# A minibinder against a Treponema phosphoesterase

The target is a phosphoesterase from Treponema sp.

Target sequence: MPLRNPFTQNETLVFATTEALVELSEKEHSELLVISDSHGRSDILCSIVEEKGKDCDALFFCGDGIRDIAALVERACSSSRFSACVPPVLAFVQGNNDYENCPMVNPKHLSDPEAPCYMEVEIPQQIQINVSGMNVFMAHGHHHGVYGSIAPLCLDAANRGAKTVLFGHTHIAMKGVSNEVYAINPGSCAFPRGGQPPCFARVGITKGKDFPSCRFFRLSSEGSIPYEMIASPW

Starting binder sequence: MKVKVDVLAFKLDEYGEPEEELDLPTEEVEAEEIYSYARKILKKIAKEWGVEVDVEDFETVNDIAFYLHKEHRIWVAIFKVN

Predicted starting complex, target first:
């Protein structure tokens, strides 16, 4: 079967084909898997992708675990079953603990021994993708003072024409609105703060709606369980 | 029916960074009482950092949390777990 994601980096530095990006922008409803701050726990990252990835149109990784993305790519190269779980669009950004480039296993080498065994992947500081007609901006948040306020991050996103911003850094699952931009932090899937369990989010975007849906999930021994926000300082 | 509630609470410095954190245990609350509990715990947390707030002056629990953050650098988030 053809790879659901061939791990080809496009001009926007996303792992997606041009066709996959066009499809994502035109879909009536898209489901995004949003994960962040794995900090070396590639096993946890991959477990979430195995559980939820087939049901999602994109994976957004908000930073601080690019080596865990590299491990994800390596696993996909060695397991067709796992590869089928990886969404056709995979976006990632640098966190404060990431480097601007990362060597990763080159999937082309599996079918062409003349291709290099490893590829050098450029890791952007920020990314913007259109999803079902909505511009989604992603940055880790370490340059935006996100503990104190989401307003600078949301203003940056608004100036770029985005209605949703995805971020990480704080290791706290949360959502809020500022400058008519919805900001979503999935928390840390590995090292949460403030007594939260390990978390991630699913973000739904429907063509023609002005706002995303956001559902948080906590990890448990029996899989992922809904985790609902009822009060926010933002 | 009972639900579990997590509360995260920080006092922020003048630069908006956490300088103090309350370690609050997960509590079980009747589902129909969750918002009255949220008002009560917001008032209690504010008082821990020297702020008296009349939680009945606010239309929603989000308004209270926003007020505490904006006016007093007290950052509180509340989650339903389950």
């Amino acid at each position: 079967m053809p790879l659901r994601n061939p791990f080809t980096q496009n001009e926007t530095l996303v792992f997606a084909t041009t066709e996959a990006l066009v499809e994502l922008s035109e879909k009536e409803h898209s489901e995004l898997l949003v994960i962040s701050d794995s900090h070396g726990r590639s096993d946890i990252l991959c477990s979430i992708v195995e559980e939820k990835g087939k049901d999602c149109d994109a994976l957004f990784f908000c930073g601080d675990g690019i080596r865990d993305i590299a491990a994800l790519v390596e696993r996909a190269c060695s397991s067709s079953r796992f590869s089928a779980c990886v969404p056709p669009v995979l976006a990632f950004v640098q966190g404060n603990n990431d480097y601007e480039n990362c060597p990763m296993v080159n999937p082309k080498h599996l079918s062409d021994p003349e291709a290099p065994c490893y590829m050098e992947v450029e890791i952007p500081q920020q990314i913007q993708i259109n999803v079902s007609g909505m511009n989604v901006f992603m940055a880790h948040g370490h340059h935006h003072g996100v503990y104190g306020s989401i307003a600078p991050l949301c203003l940056d996103a608004a100036n770029r024409g985005a209605k949703t911003v995805l971020f990480g850094h704080t290791h706290i699952a949360m959502k809020g609105v500022s400058n008519e931009v919805y900001a979503i932090n999935p928390g840390s899937c590995a090292f949460p703060r403030g007594g939260q369990p390990p978390c991630f989010a699913r973000v739904g975007i429907t063509k023609g709606k002005d706002f995303p849906s956001c559902r948080f999930f906590r990890l448990s021994s029996e899989g992922s369980i809904p985790y609902e926000m009822i009060a926010s300082p933002w | 029916m009972k639900v579990k509630v997590d509360v995260l609470a920080f006092k922020l410095d003048e630069y908006g960074e956490p300088e103090e954190e309350l370690d609050l245990p997960t509590e079980e609350v009747e589902a129909e009482e969750i918002y009255s509990y949220a008002r009560k715990i917001l008032k209690k947390i504010a008082k821990e950092w020297g702020v008296e707030v009349d939680v009945e002056d606010f239309e929603t629990v989000n308004d209270i949390a926003f007020y505490l953050h904006k006016e007093h650098r007290i950052w509180v988030a509340i989650f339903k777990v389950n």

All structures and mutation effects described here come from computational predictions, not measurements.

## The first strand and second helix

The first mutant changes Val7 to Thr in the binder's first strand, and the modelled interface is essentially unchanged. Both side chains only graze the target's Gly194, so the added hydroxyl seems to have little to engage. The starting design remains the running best.

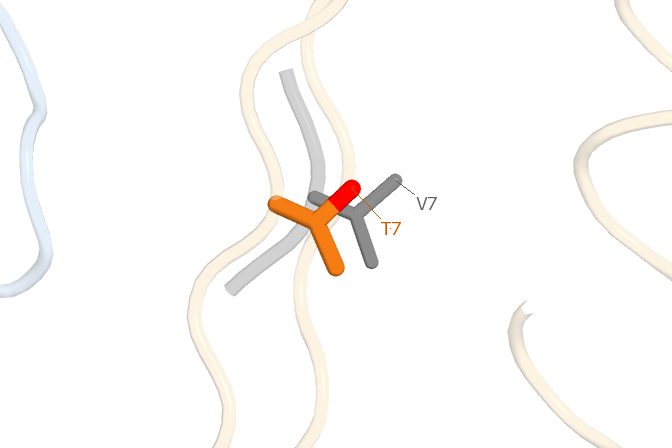
Val7 to Thr, with the old side chain gray and the new one orange; target residues, blue in these close-ups, are too distant to appear here. Throughout, dashed lines are the polar contacts of just the one model drawn; only those that persist from model to model count as bonds in the text.

Changing Phe66 to Glu in the second helix also leaves the modelled interface about level. Phenylalanine lies against the target's Trp234, whereas glutamate merely brushes Ser232 and Pro233. The binder's Tyr35 gains contact with target Ile230, perhaps offsetting the loss. The mutation is not kept.

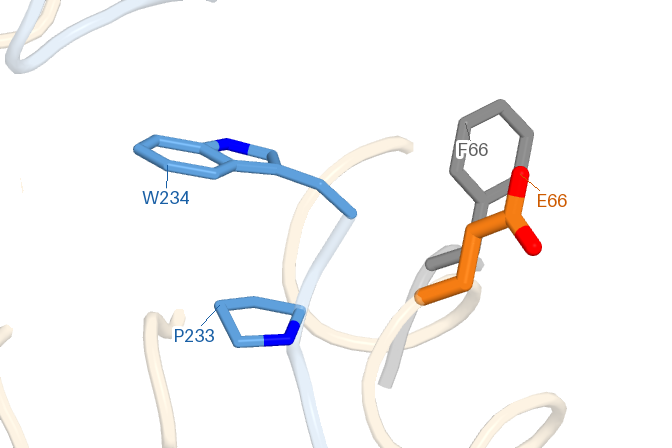
Phe66 to Glu, with target Pro233 and Trp234.

With Ala65 to Arg, in the same helix, the modelled interface holds steady. Alanine scarcely reaches the target's Ser232 and Pro233, while the longer arginine rests on Pro233. The binder also adopts a different pose, making that contact hard to judge alone. Ala65 stays.

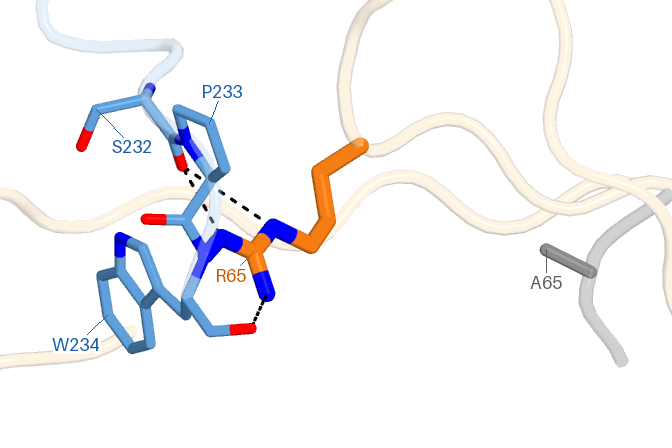
Ala65 to Arg near target Ser232, Pro233 and Trp234, with the old binder overlaid on the new pose.

The next mutant combines Leu8 to Val in the first strand with Asn62 to Gln in the second helix, and the modelled interface improves. Valine keeps leucine's contacts with the target's Ile172, Gly194 and Gln196, and glutamine keeps asparagine's hydrogen bond to the backbone of target Ser232. Elsewhere, binder Phe79 now reaches target Phe216. The binder may be settling more snugly, but neither mutation can be credited separately. Both enter the running best.

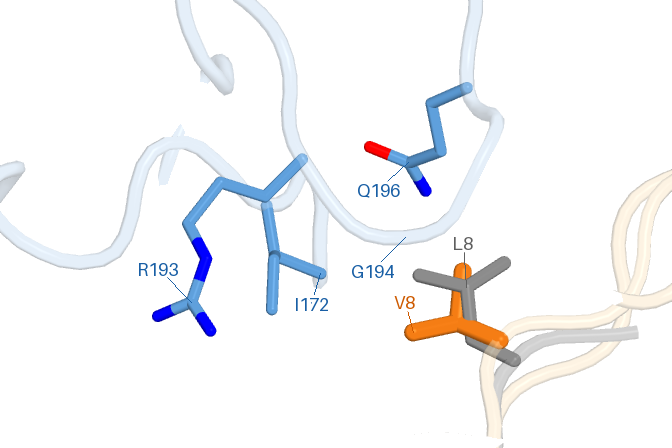
Leu8 to Val, with target Ile172, Arg193, Gly194 and Gln196.

## Around the target's C-terminal segment

The modelled interface improves when Ile34 is changed to Val in the binder's first helix. Both residues pack against the target's Ile230, so the contacts alone do not explain the gain. Valine, shorter by one carbon, may supply the same nonpolar contact with less crowding. It is carried forward.

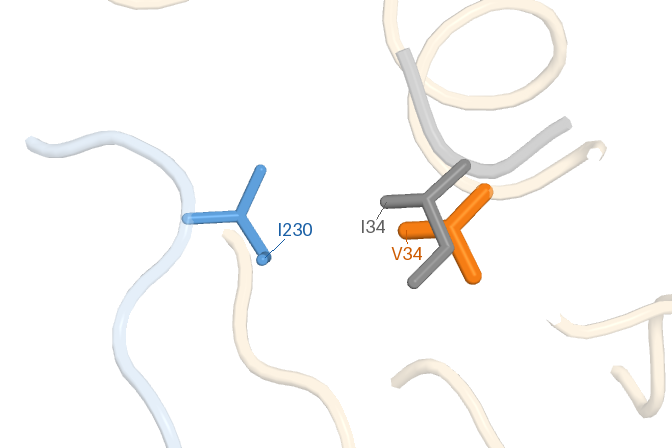
Ile34 to Val, with target Ile230.

Trp75 to Leu, in the fourth strand, improves the modelled interface and joins the running best. Tryptophan contacts the target's Ile172, Pro233 and Trp234 and hydrogen-bonds to the backbone of Tyr147; leucine sits against Met174 and Pro233. The binder's His69 takes over the bond to Tyr147 and packs on target Gly148, giving up its bond to Pro233 and its contact with Trp234. Removing the bulky indole plausibly lets neighbouring groups find a better arrangement.

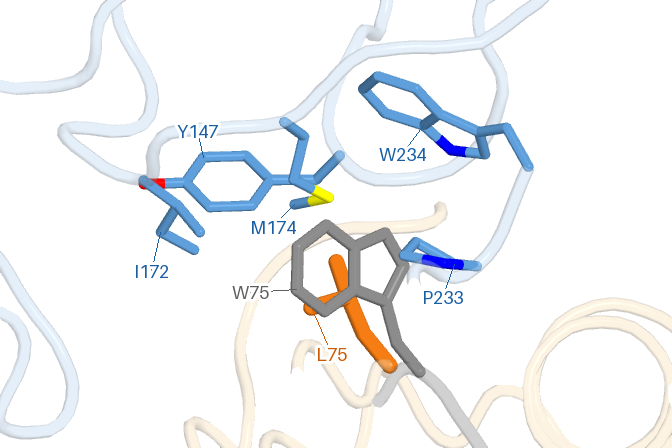
Trp75 to Leu, with target Tyr147, Ile172, Met174, Pro233 and Trp234.

When Leu42 is changed to Phe in the first helix, the modelled interface deteriorates. Leucine has no consistent target contact. The new ring reaches the target's Ala231, and binder Phe66 gains contact with target Pro233, but binder Ile78 loses its packing against Ala231. The ring may be displacing a better-placed partner, and Leu42 is retained.

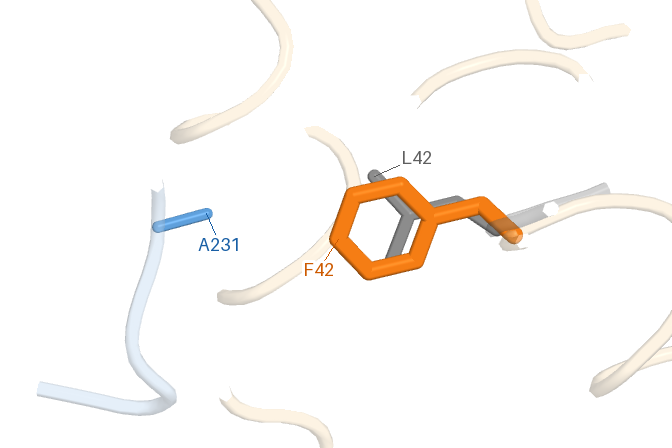
Leu42 to Phe, with target Ala231.

Phe66 to Glu is tried on the current running best, and the modelled interface improves. This time glutamate preserves phenylalanine's packing against the target's Trp234, presumably through its methylene groups, which could leave the carboxylate in water. The contrast with the earlier mutant suggests that its value depends on the surrounding residues. Glu66 is adopted.

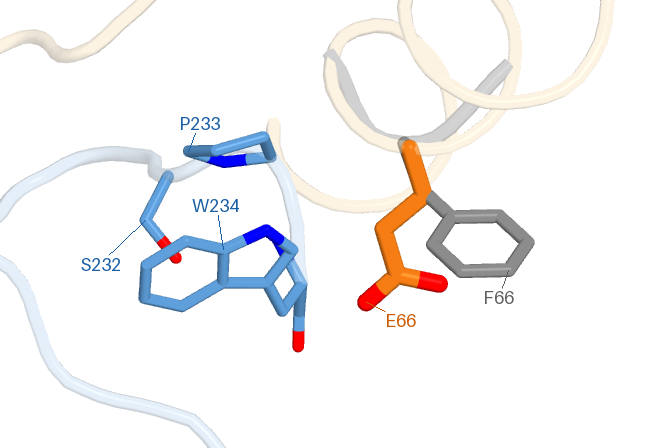
Phe66 to Glu, with target Ser232, Pro233 and Trp234.

## The first and fourth strands

One mutant pairs Asp6 to Arg with Leu12 to Val, both in the first strand, and the modelled interface deteriorates sharply. Aspartate packs against and hydrogen-bonds to the target's Tyr227; arginine instead bonds to the backbone of Gly194 and Gly195. At position 12, valine hardly reaches target Tyr147, on which leucine rests.

Some contacts form elsewhere, but binder Phe10 leaves target Arg193, binder Val34 leaves target Ile230, and binder His69 loses its bond to target Tyr147. Such scattered losses suggest a disturbed fit, though the blame cannot be divided between the mutations. Both are discarded.

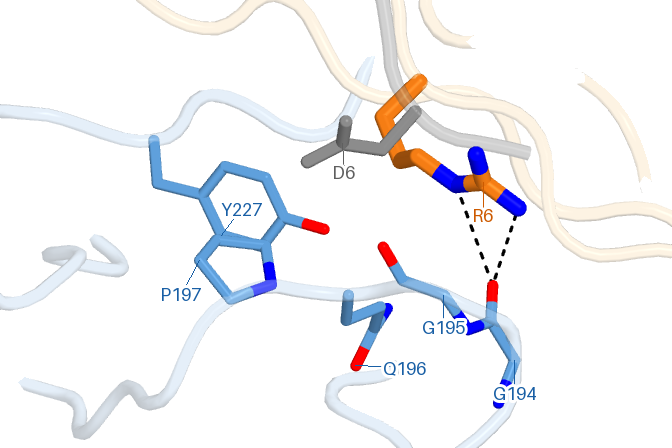
Asp6 to Arg, with target Gly194, Gly195, Gln196, Pro197 and Tyr227.

A large deterioration of the modelled interface follows Phe79 to Gln in the fourth strand. The phenyl ring nestles among the target's Ala173, Phe216, Tyr227, Glu228 and Met229, while glutamine keeps only Tyr227 and Met229. Binder Asp6 also loses its hold on target Tyr227. A polar amide probably fills this largely hydrophobic site poorly and is costly to shield from water. Phe79 stays.

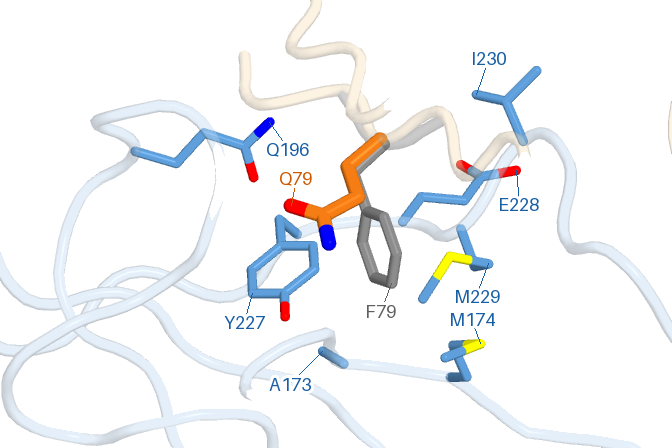
Phe79 to Gln, with target residues including Ala173, Tyr227, Glu228 and Met229.

In the same strand, Ala77 to Val improves the modelled interface. Alanine only skims a ring of target residues, whereas valine packs against Ile172 and Met174, suggesting that its extra methyl groups fill a small hydrophobic gap. Nearby, binder His69 trades target Gly148 for Trp234, and binder Leu75 leaves target Pro233. Val77 becomes part of the running best.

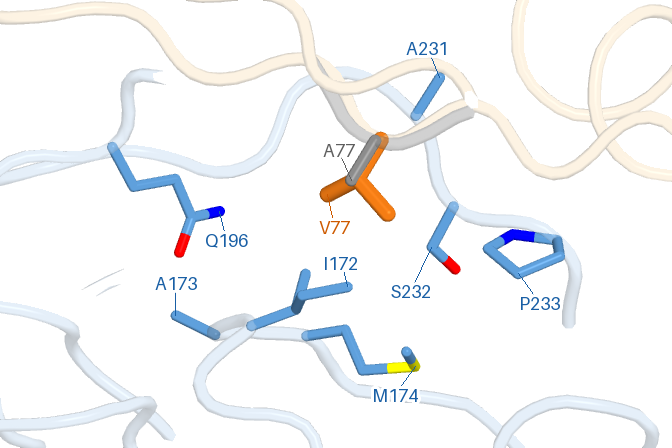
Ala77 to Val, with target residues including Ile172, Ala173 and Met174.

## The rim of the interface

Glu17 to Phe, in the loop after the first strand, makes no clear difference to the modelled interface. Glutamate grazes the target's Tyr147, and phenylalanine finds no lasting partner, although binder Leu75 regains target Pro233. A hydrophobic ring seems to offer little without a surface to cover. Glu17 remains.

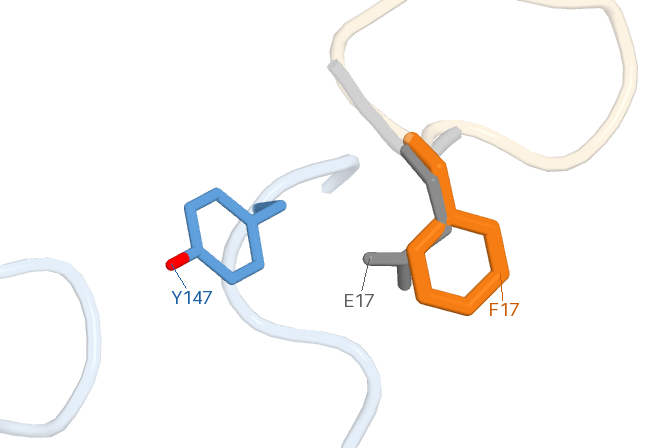
Glu17 to Phe, with target Tyr147.

The modelled interface is much the same after Glu66 to His in the second helix. Glutamate's packing on the target's Trp234 gives way to a hydrogen bond from histidine to the backbone of Pro233, apparently an even exchange. The running best keeps Glu66.

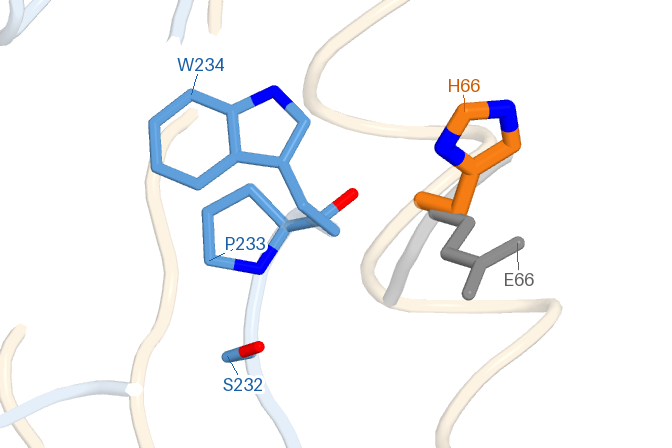
Glu66 to His, with target Ser232, Pro233 and Trp234.

With Val34 to Arg in the first helix, the modelled interface deteriorates. Arginine still touches the target's Ile230, so no lost contact accounts for the result. A long, charged side chain probably suits this nonpolar spot less well than compact valine, which is retained.

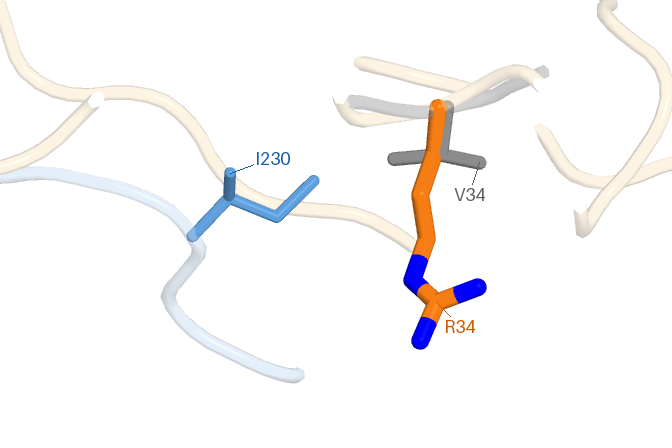
Val34 to Arg, with target Ile230.

Val81 to Gln, at the end of the fourth strand, improves the modelled interface and is kept. Glutamine preserves valine's packing against the target's Arg218 and Tyr227. Elsewhere, binder Glu21 forms a salt bridge with target Arg193, the backbone of binder Asn82 bonds to target Arg218, and binder Asp6 meets target Gly195. The longer, polar side chain may suit this partly charged edge and allow a small shift that brings these groups together.

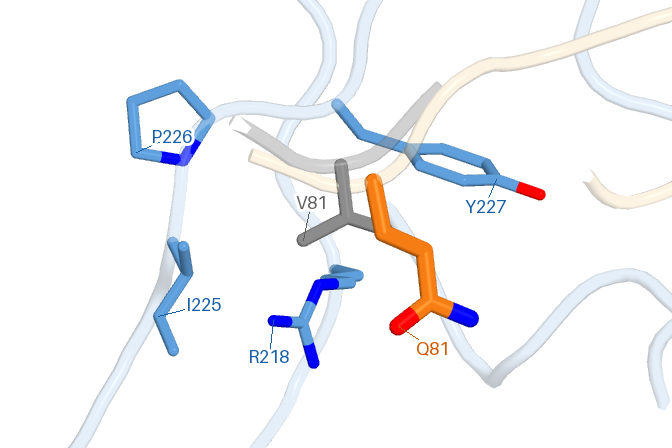
Val81 to Gln, with target Arg218, Ile225, Pro226 and Tyr227.

## The assembled interface

The best design carries Val8, Val34, Gln62, Glu66, Leu75, Val77 and Gln81. Its modelled interface is greatly improved over the start and is predicted with confidence.

Final binder sequence: MKVKVDVVAFKLDEYGEPEEELDLPTEEVEAEEVYSYARKILKKIAKEWGVEVDVEDFETVQDIAEYLHKEHRILVVIFKQN

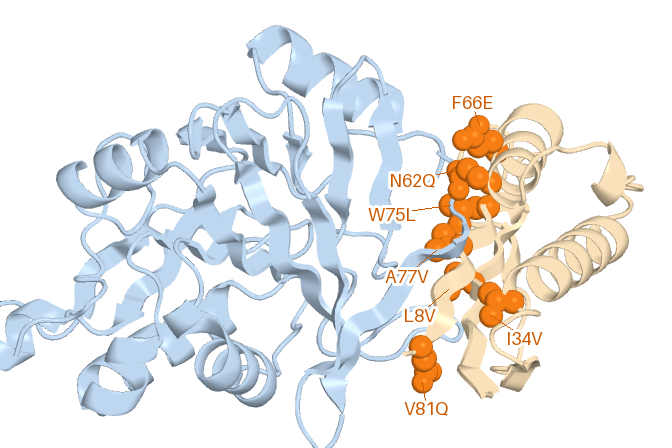
The final complex, with the target pale blue, the binder pale orange and the mutated side chains as orange spheres.

The predictions favor a binder whose fourth strand pairs with the target's C-terminal segment, with backbone hydrogen bonds from Ile78 to target Ile230 and Ala231, and from Lys80 to target Glu228. Along that strand, they favor an aromatic ring at 79 beside target Phe216 and Tyr227, and a small branched hydrophobe at 77 against target Ile172 and Met174. Moderate size is preferred nearby: valine at 34 against target Ile230, and leucine over tryptophan at 75.

Around this core, the favored design has polar side chains: Asp6 bonding to target Tyr227, Gln62 to target Ser232, Glu21 to target Arg193, and Gln81 lying beside target Arg218. Position 66 accepts glutamate or histidine, while the mutations tried at 7, 17 and 65 bring no benefit. The predictions argue against glutamine at 79, arginine at 34, phenylalanine at 42, and the combination of Arg6 with Val12.